User: The target is acyl-CoA thioesterase from Rhodocyclales.

Target sequence: MTLLPAVPVEIRELVLPMLANHHGTLFAGQGLQLMAKVAFMAARSLANCEVVMAGASAIDFLSPIPIGHVLTLRGQVVRVGRSSMTVQVTGLSEKAGSPATEVLGGTFEMVAIDADGRPCPIALP

Starting binder: MKYEFEFKVGGSTVIVRAKQIEVSADGHYYRFEIEIISEKPLSPDEVEEILSQAADKLFDQIIN

Computed backbone of the complex, before any changes:
């Protein structure tokens, strides 16, 4: 197993009514956009250059995320190629005083690019 | 159930496929396999636009 140098990237989002559907839970599209954002952040942090998304898969909506919960998204680079990266994203939902539960998941394929939009090599520390 | 949406971005085609794999008996749990297939890599702005449109289409058909 190759040890990856990247520390996970994490963001936290309070689910407010403007982000929620009429059932009082986070719009699925908002959850998807937040996961993609985290994937971009994690890949950019590792590659230290601009990145683009080549694809995404295994995106799960595991349970509804109610208004008032805090959604914590973590993106971890789990594979590094010459110019490509695989980022696994997990989302945890929590209410004050209760354990966090996994509510979102996804796998994102990212590519480091130069100013011309072409793949460029990732320099690992 | 299977869903497929096609988008044009920067002169290339992007396909978003969603396959509903599982739904709980109480209707509160949904598992989808969602794929984003693009002829060329997508920038953050392009991904944001595509995901916004895909979410609208997907959840209009499922009623979220």
């Amino acid at each position: 197993m190759t040890l990856l140098p990247a520390v996970p990237v994490e963001i936290r989002e309070l689910v407010l009514p403007m982000l929620a559907n009429h059932h009082g839970t986070l719009f699925a599209g908002q959850g998807l956009q937040l996961m993609a954002k985290v994937a971009f952040m994690a890949a950019r942090s590792l590659a230290n250059c601009e990145v683009v998304m080549a694809g995404a898969s295994a995106i799960d909506f595991l349970s509804p995320i109610p208004i008032g919960h805090v959604l914590t998204l973590r993106g971890q680079v789990v594979r590094v190629g010459r110019s490509s990266m695989t980022v696994q994203v997990t989302g945890l939902s929590e209410k004050a005083g209760s354990p966090a539960t996994e509510v979102l998941g996804g796998t994102f394929e990212m590519v480091a690019i130069d100013a011309d939009g072409r793949p460029c090599p990732i320099a690992l520390p | 159930m299977k869903y497929e949406f096609e988008f044009k971005v920067g002169g290339s085609t992007v396909i978003v496929r969603a396959k509903q794999i599982e739904v709980s008996a109480d209707g509160h749990y949904y598992r989808f396999e969602i794929e984003i297939i693009s002829e060329k890599p997508l920038s953050p702005d392009e991904v944001e636009e595509i995901l916004s449109q895909a979410a609208d289409k997907l959840f209009d058909q499922i009623i979220n």

All structures and binding outcomes here come from computed models of the complex, not from measurements.

What does Phe59Met do in the binder's helix?

Expert: Predicted affinity is essentially unchanged. The model cannot place the binder reliably with either hydrophobic side chain, so this trial says little about the position. The starting design remains the reference, the best so far.

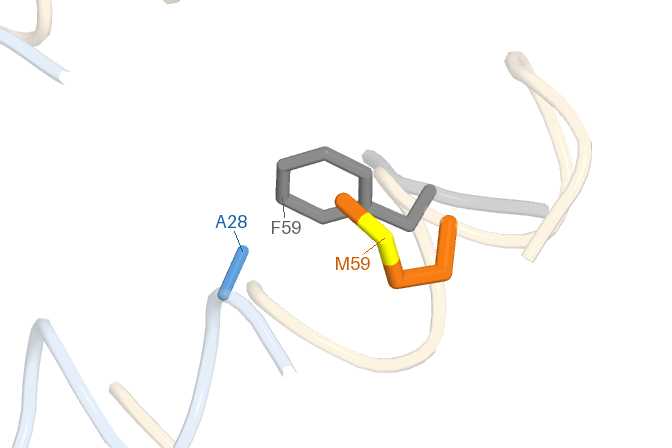
Phe59Met beside target Ala28, with the old side chain gray, the new one orange and the target blue. The close-ups each come from a single predicted structure, whose polar contacts are dashed; the text goes by what most predictions agree on, which may be fewer bonds.

User: What about Asp56Asn, in the same helix?

Expert: The binder is more likely to bind, by the model, and this becomes the reference. The edit removes a negative charge while keeping the shape. Asn56 has no consistent contact with the target, so the contacts leave the gain unexplained.

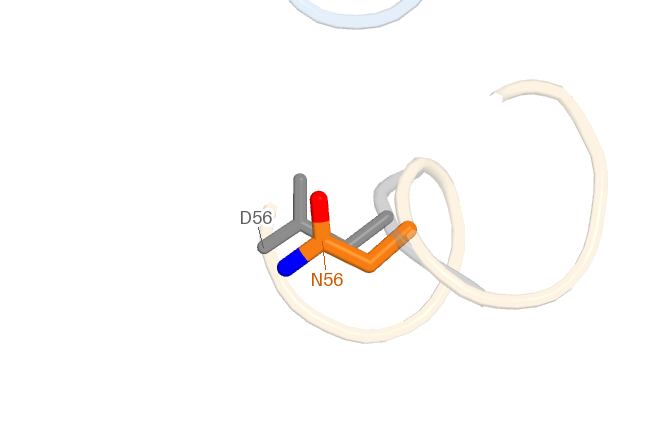
Asp56Asn, with no target residue near enough to draw.

User: And Ile34Thr, in the binder's third strand?

Expert: Predicted affinity falls, so Ile34 stays. It rests against target Ile59 and Phe61, whereas the threonine variant has no reliable pose. A smaller, polar side chain probably serves that hydrophobic patch poorly.

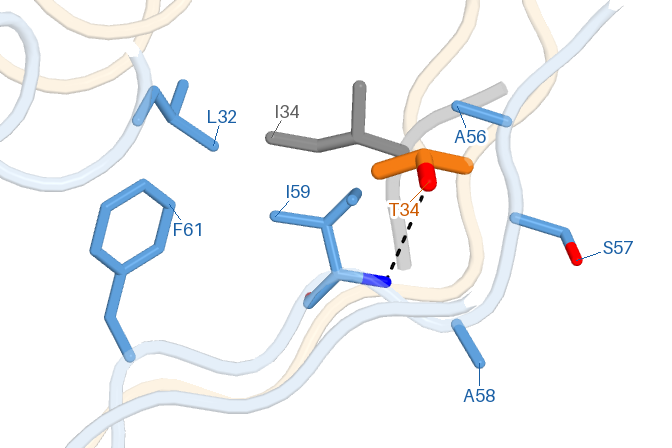
Ile34Thr with target Leu32, Ala56 to Ile59, and Phe61.

User: How does Glu48Asn fare in the helix?

Expert: Predicted affinity holds about level, and the reference stands. A backbone hydrogen bond to target Gln33 gives way to a hydrogen bond from asparagine to the same residue. The binder shifts, gaining backbone pairing with target Ile59 and Phe61 but losing it at Ala56, changes that may cancel.

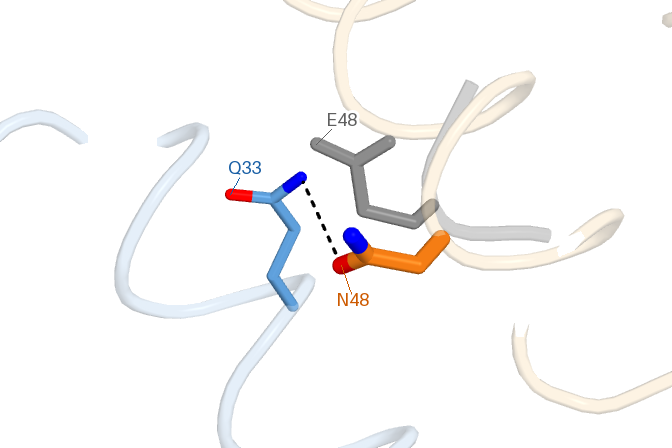
Glu48Asn beside target Gln33.

User: What happens with Tyr30Val, in the third strand?

Expert: It is predicted to stabilize the complex and is carried forward. Both side chains only graze target Phe61. Elsewhere, binder Ile34 gains a backbone hydrogen bond with target Ala58, binder Glu33 meets that alanine, and binder Ile36 reaches target Met53. Valine favors strand conformations and may help this strand settle.

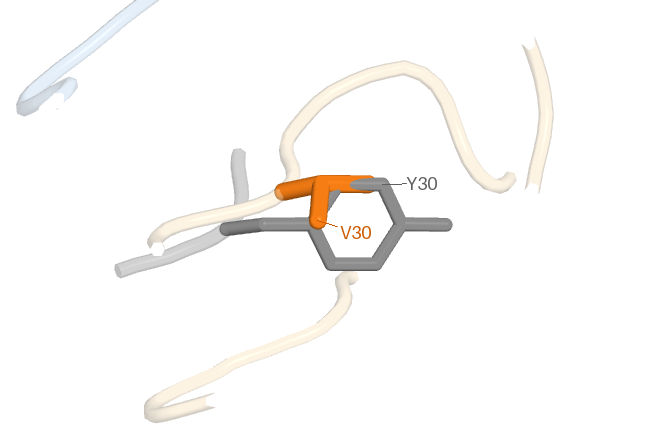
Tyr30Val, with no target residue within drawing range.

User: And Glu33Tyr, along that strand?

Expert: The model rates the binder less likely to bind, so Glu33 remains. Glutamate lies against target Ala58, but with tyrosine the pose becomes uncertain. The ring may be too bulky here, though no contacts are available to confirm that.

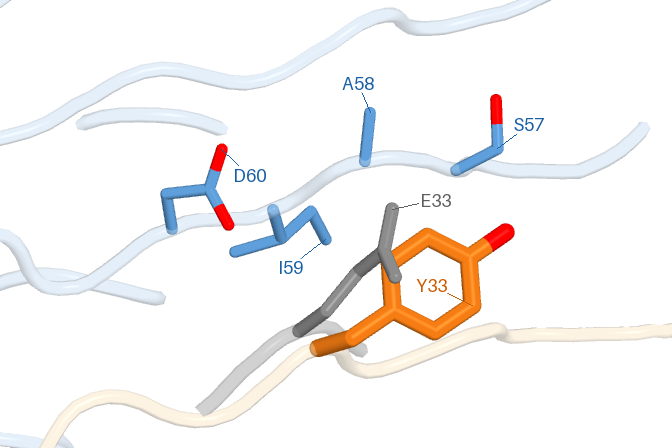
Glu33Tyr laid onto the earlier design's pose, with target Ser57, Ala58, Ile59 and Asp60.

User: What does Val47Thr do in the helix?

Expert: Predicted affinity rises sharply, making this the reference. Threonine keeps valine's branched shape and its contacts with target Phe40 and Met53, but the binder moves. Its Val30 and Phe32 now pair through the backbone with target Phe61 and Ile59, and its His28 replaces Tyr29 against target Pro64, while contacts with target Ala58 are lost. The new strand alignment may account for the gain; the contacts don't reveal why a hydroxyl favors it.

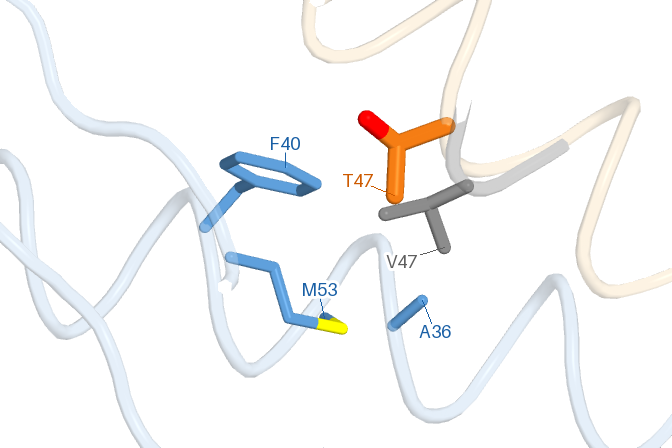
Val47Thr with target Ala36, Phe40 and Met53.

User: What about Asn56Ile?

Expert: It is predicted to destabilize the complex greatly and is dropped. In the current pose, binder Asn56 hydrogen bonds to the backbone of target Gly29. Isoleucine's side chain cannot do that and finds no lasting contact. The binder shifts and loses its pairing with target Ile59 and Phe61, suggesting that the amide helps anchor the pose.

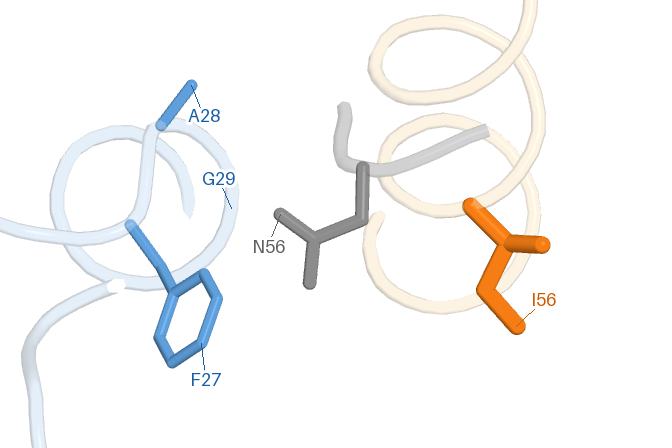
Asn56Ile with target Phe27, Ala28 and Gly29.

User: And Phe59Val?

Expert: Predicted affinity falls steeply, so the binder keeps Phe59. Its ring now sits against target Ala28 and Phe61, and valine appears too short to reach them. The pose changes too, breaking binder Val30's pairing with target Phe61.

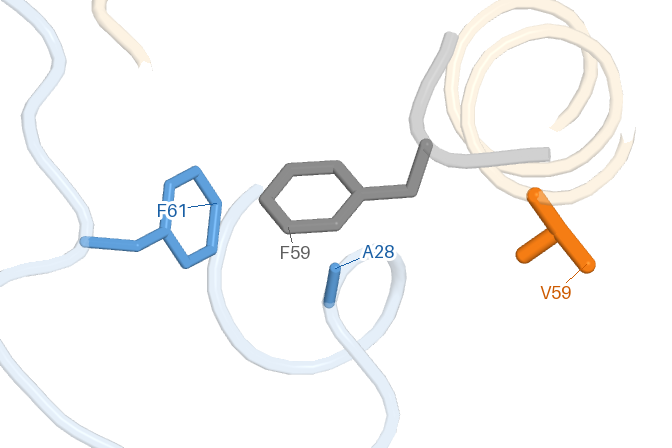
Phe59Val with target Ala28 and Phe61.

User: How does Glu48Trp fare?

Expert: The binder is far less likely to bind, by the model, and the reference stands. Glu48 now lies along target Gln33 and Lys37 and forms a salt bridge with the lysine. Tryptophan retains only the Gln33 contact, and the strand pairing slips out of register. Losing the charge probably contributes, as may the added bulk.

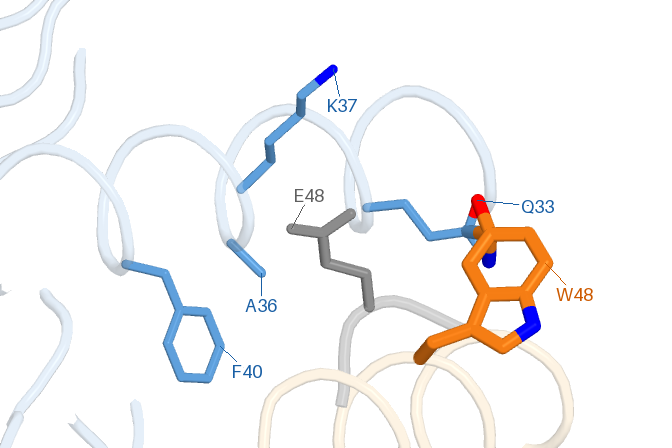
Glu48Trp with target Gln33, Ala36, Lys37 and Phe40.

User: And Glu48Asp?

Expert: Predicted affinity drops a long way, so Glu48 stays. Aspartate hydrogen bonds to target Gln33, but the Lys37 salt bridge disappears and the pose shifts. Charge alone seems insufficient without glutamate's reach. Asparagine may have been tolerated earlier because that reference had no salt bridge to lose.

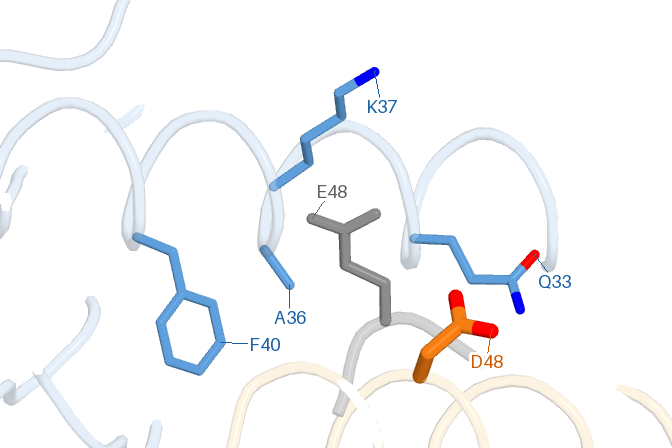
Glu48Asp with target Gln33, Ala36, Lys37 and Phe40.

User: What does Val30Gly do?

Expert: It is predicted to destabilize the complex and is set aside. Glycine keeps the backbone hydrogen bond with target Phe61, but binder Phe32 loses side-chain contact with target Ile59, and binder Ile36 unpairs from target Ala54. Glycine's flexibility plausibly loosens the strand.

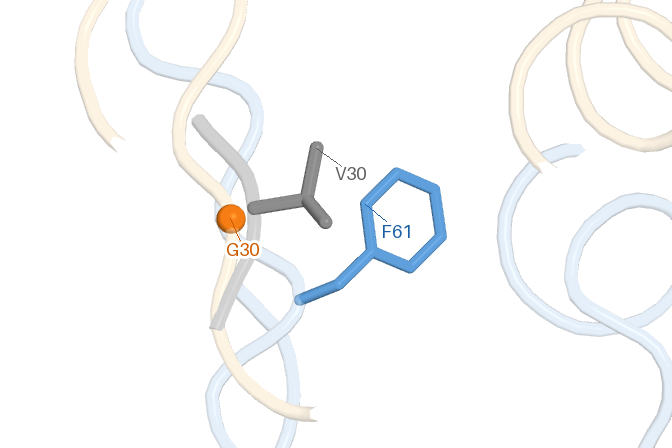
Val30Gly beside target Phe61.

User: What about Leu51Ile, in the helix?

Expert: Predicted affinity falls, and Leu51 is retained. Leucine touches target Leu32 and Met53, while isoleucine trades Met53 for Gln33. The binder moves, gaining hydrogen bonds from its Tyr29 to the target backbone but losing Val30's pairing with target Phe61. The two residues are the same size, so branching probably decides the fit.

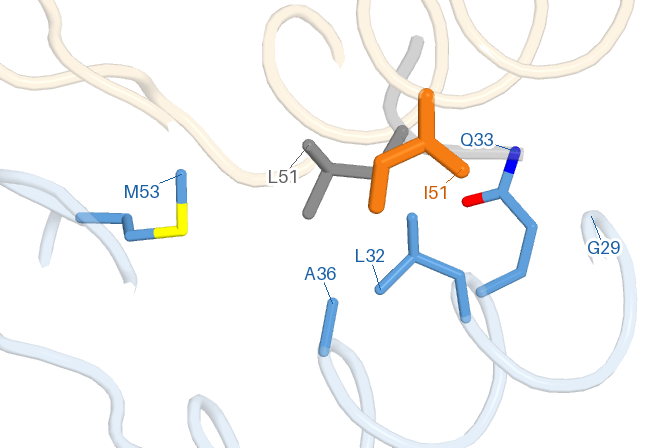
Leu51Ile with target Gly29, Leu32, Gln33, Ala36 and Met53.

User: And Glu33Asp?

Expert: Binding becomes more likely, by the model, and this is the new reference. Aspartate keeps glutamate's current contact with target Ser57 and adds a hydrogen bond to the backbone of target Ala58. Binder Tyr29 also gains one to target Asp60. The shorter side chain seems to hold its carboxylate at a suitable distance from the target strand.

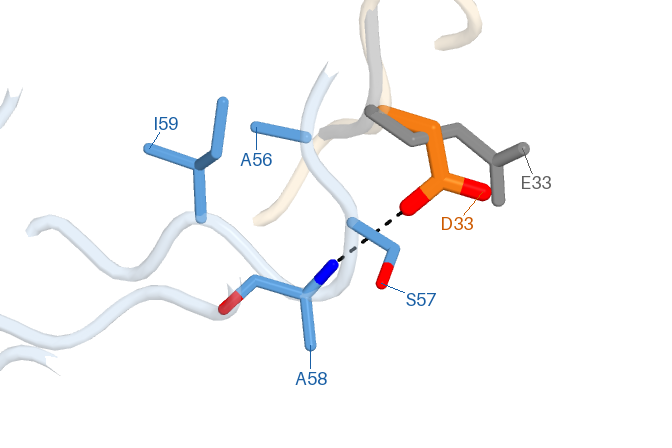
Glu33Asp with target Ala56, Ser57, Ala58 and Ile59.

User: How does Ala55Met fare in the helix?

Expert: Predicted affinity declines, so Ala55 stays. Alanine sits against target Ala28 and Leu32. Methionine additionally reaches target Gly29 and Phe61, but binder Ile34 loses contact with target Ile59. The extra bulk may crowd the neighboring packing.

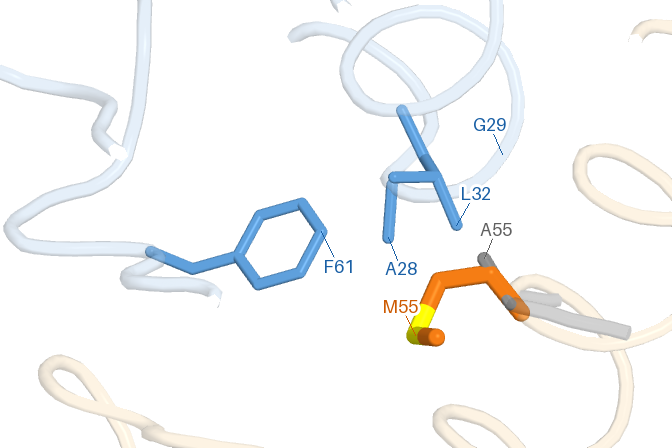
Ala55Met with target Ala28, Gly29, Leu32 and Phe61.

User: What happens with Thr47Leu?

Expert: The edit is predicted to destabilize the complex severely and is not kept. Leucine still touches target Phe40 and Met53, but binder Ile36 loses its backbone bond with target Ala54. A longer side chain may push that end of the strand away, although the contacts only partly explain so large a loss.

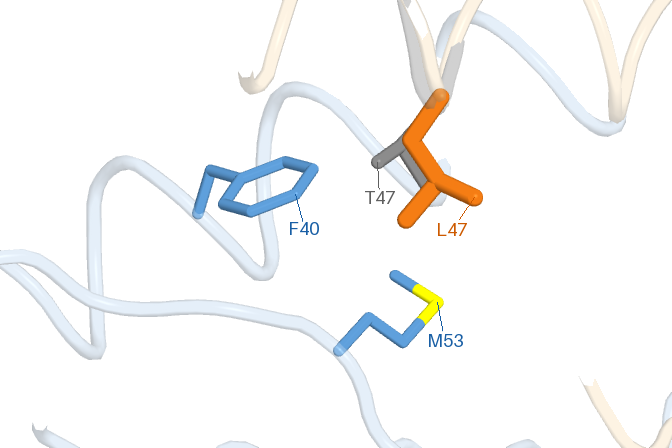
Thr47Leu with target Phe40 and Met53.

User: And Thr47Trp?

Expert: Predicted affinity falls heavily, leaving Thr47 in place. Tryptophan touches target Phe40 but misses Met53. Binder Tyr29, Ile34 and Ile36 also lose contacts with target Asp60, Ile59 and Ala54, respectively. The site appears to have little spare room, and valine's earlier showing suggests that small size alone is not enough.

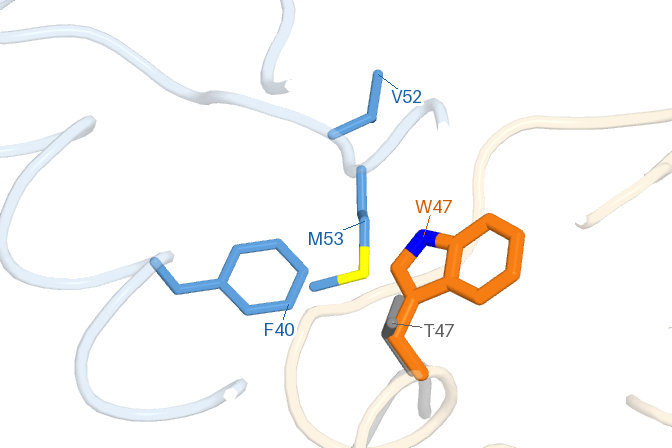
Thr47Trp with target Phe40, Val52 and Met53.

User: What about Ser52His, in the helix?

Expert: Predicted affinity is about the same, so the reference keeps Ser52. Both residues hydrogen bond to the backbone of target Gly29 and lie against Gly29 and Gln33. Histidine also touches target Gln30 and hydrogen bonds to Gln33, with no clear benefit, perhaps because water competes for such polar contacts.

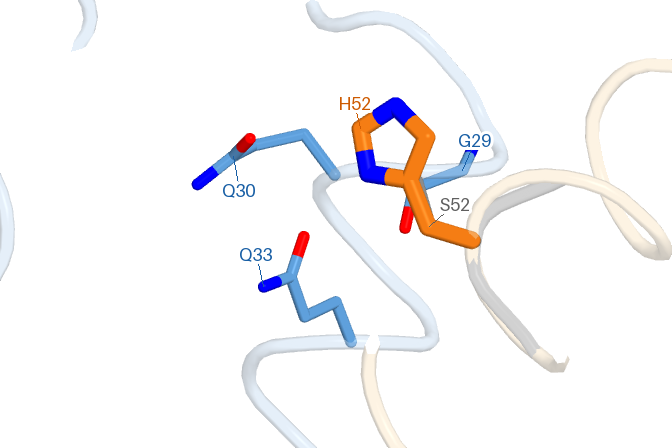
Ser52His with target Gly29, Gln30 and Gln33.

User: Which design is best overall, and what does this target want from a binder?

Expert: The best design carries Tyr30Val, Glu33Asp, Val47Thr and Asp56Asn. Its predicted affinity is far above the starting design's, and its interface is modelled with confidence.

Final binder: MKYEFEFKVGGSTVIVRAKQIEVSADGHYVRFDIEIISEKPLSPDETEEILSQAANKLFDQIIN

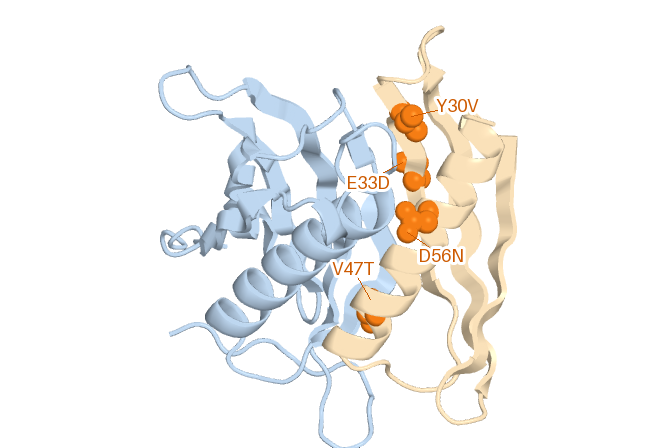
The whole final complex, with the target pale blue, the binder pale orange and side chains that differ from the start as orange spheres.

The predictions favor a binder strand paired along the target's exposed strand edge, with binder Val30, Phe32, Ile34 and Ile36 making backbone bonds to target Phe61, Ile59, Ala56 and Ala54. This strand does best with valine at 30, a short acidic residue at 33 and hydrophobic isoleucine at 34. Binder Tyr29 and Arg31 add a hydrogen bond and a salt bridge to target Asp60, though neither is edited in these trials.

In the binder's helix, the predictions favor close-fitting side chains: threonine at 47 against target Phe40 and Met53, leucine at 51 against Leu32 and Met53, alanine at 55 against Ala28 and Leu32, and a large hydrophobic residue such as phenylalanine at 59 against Ala28 and Phe61. They also favor glutamate at 48 to reach target Lys37, and hydrogen bond donors near target Gly29: asparagine at 56 and serine or histidine at 52.

By the same predictions, a binder should avoid extra bulk at 33, 47 and 55, glycine or tyrosine at 30, threonine at 34, isoleucine at 51 or 56, valine at 59, and edits at 48 that break the salt bridge. Added contacts tend not to pay when they disturb the strand's fit against the target.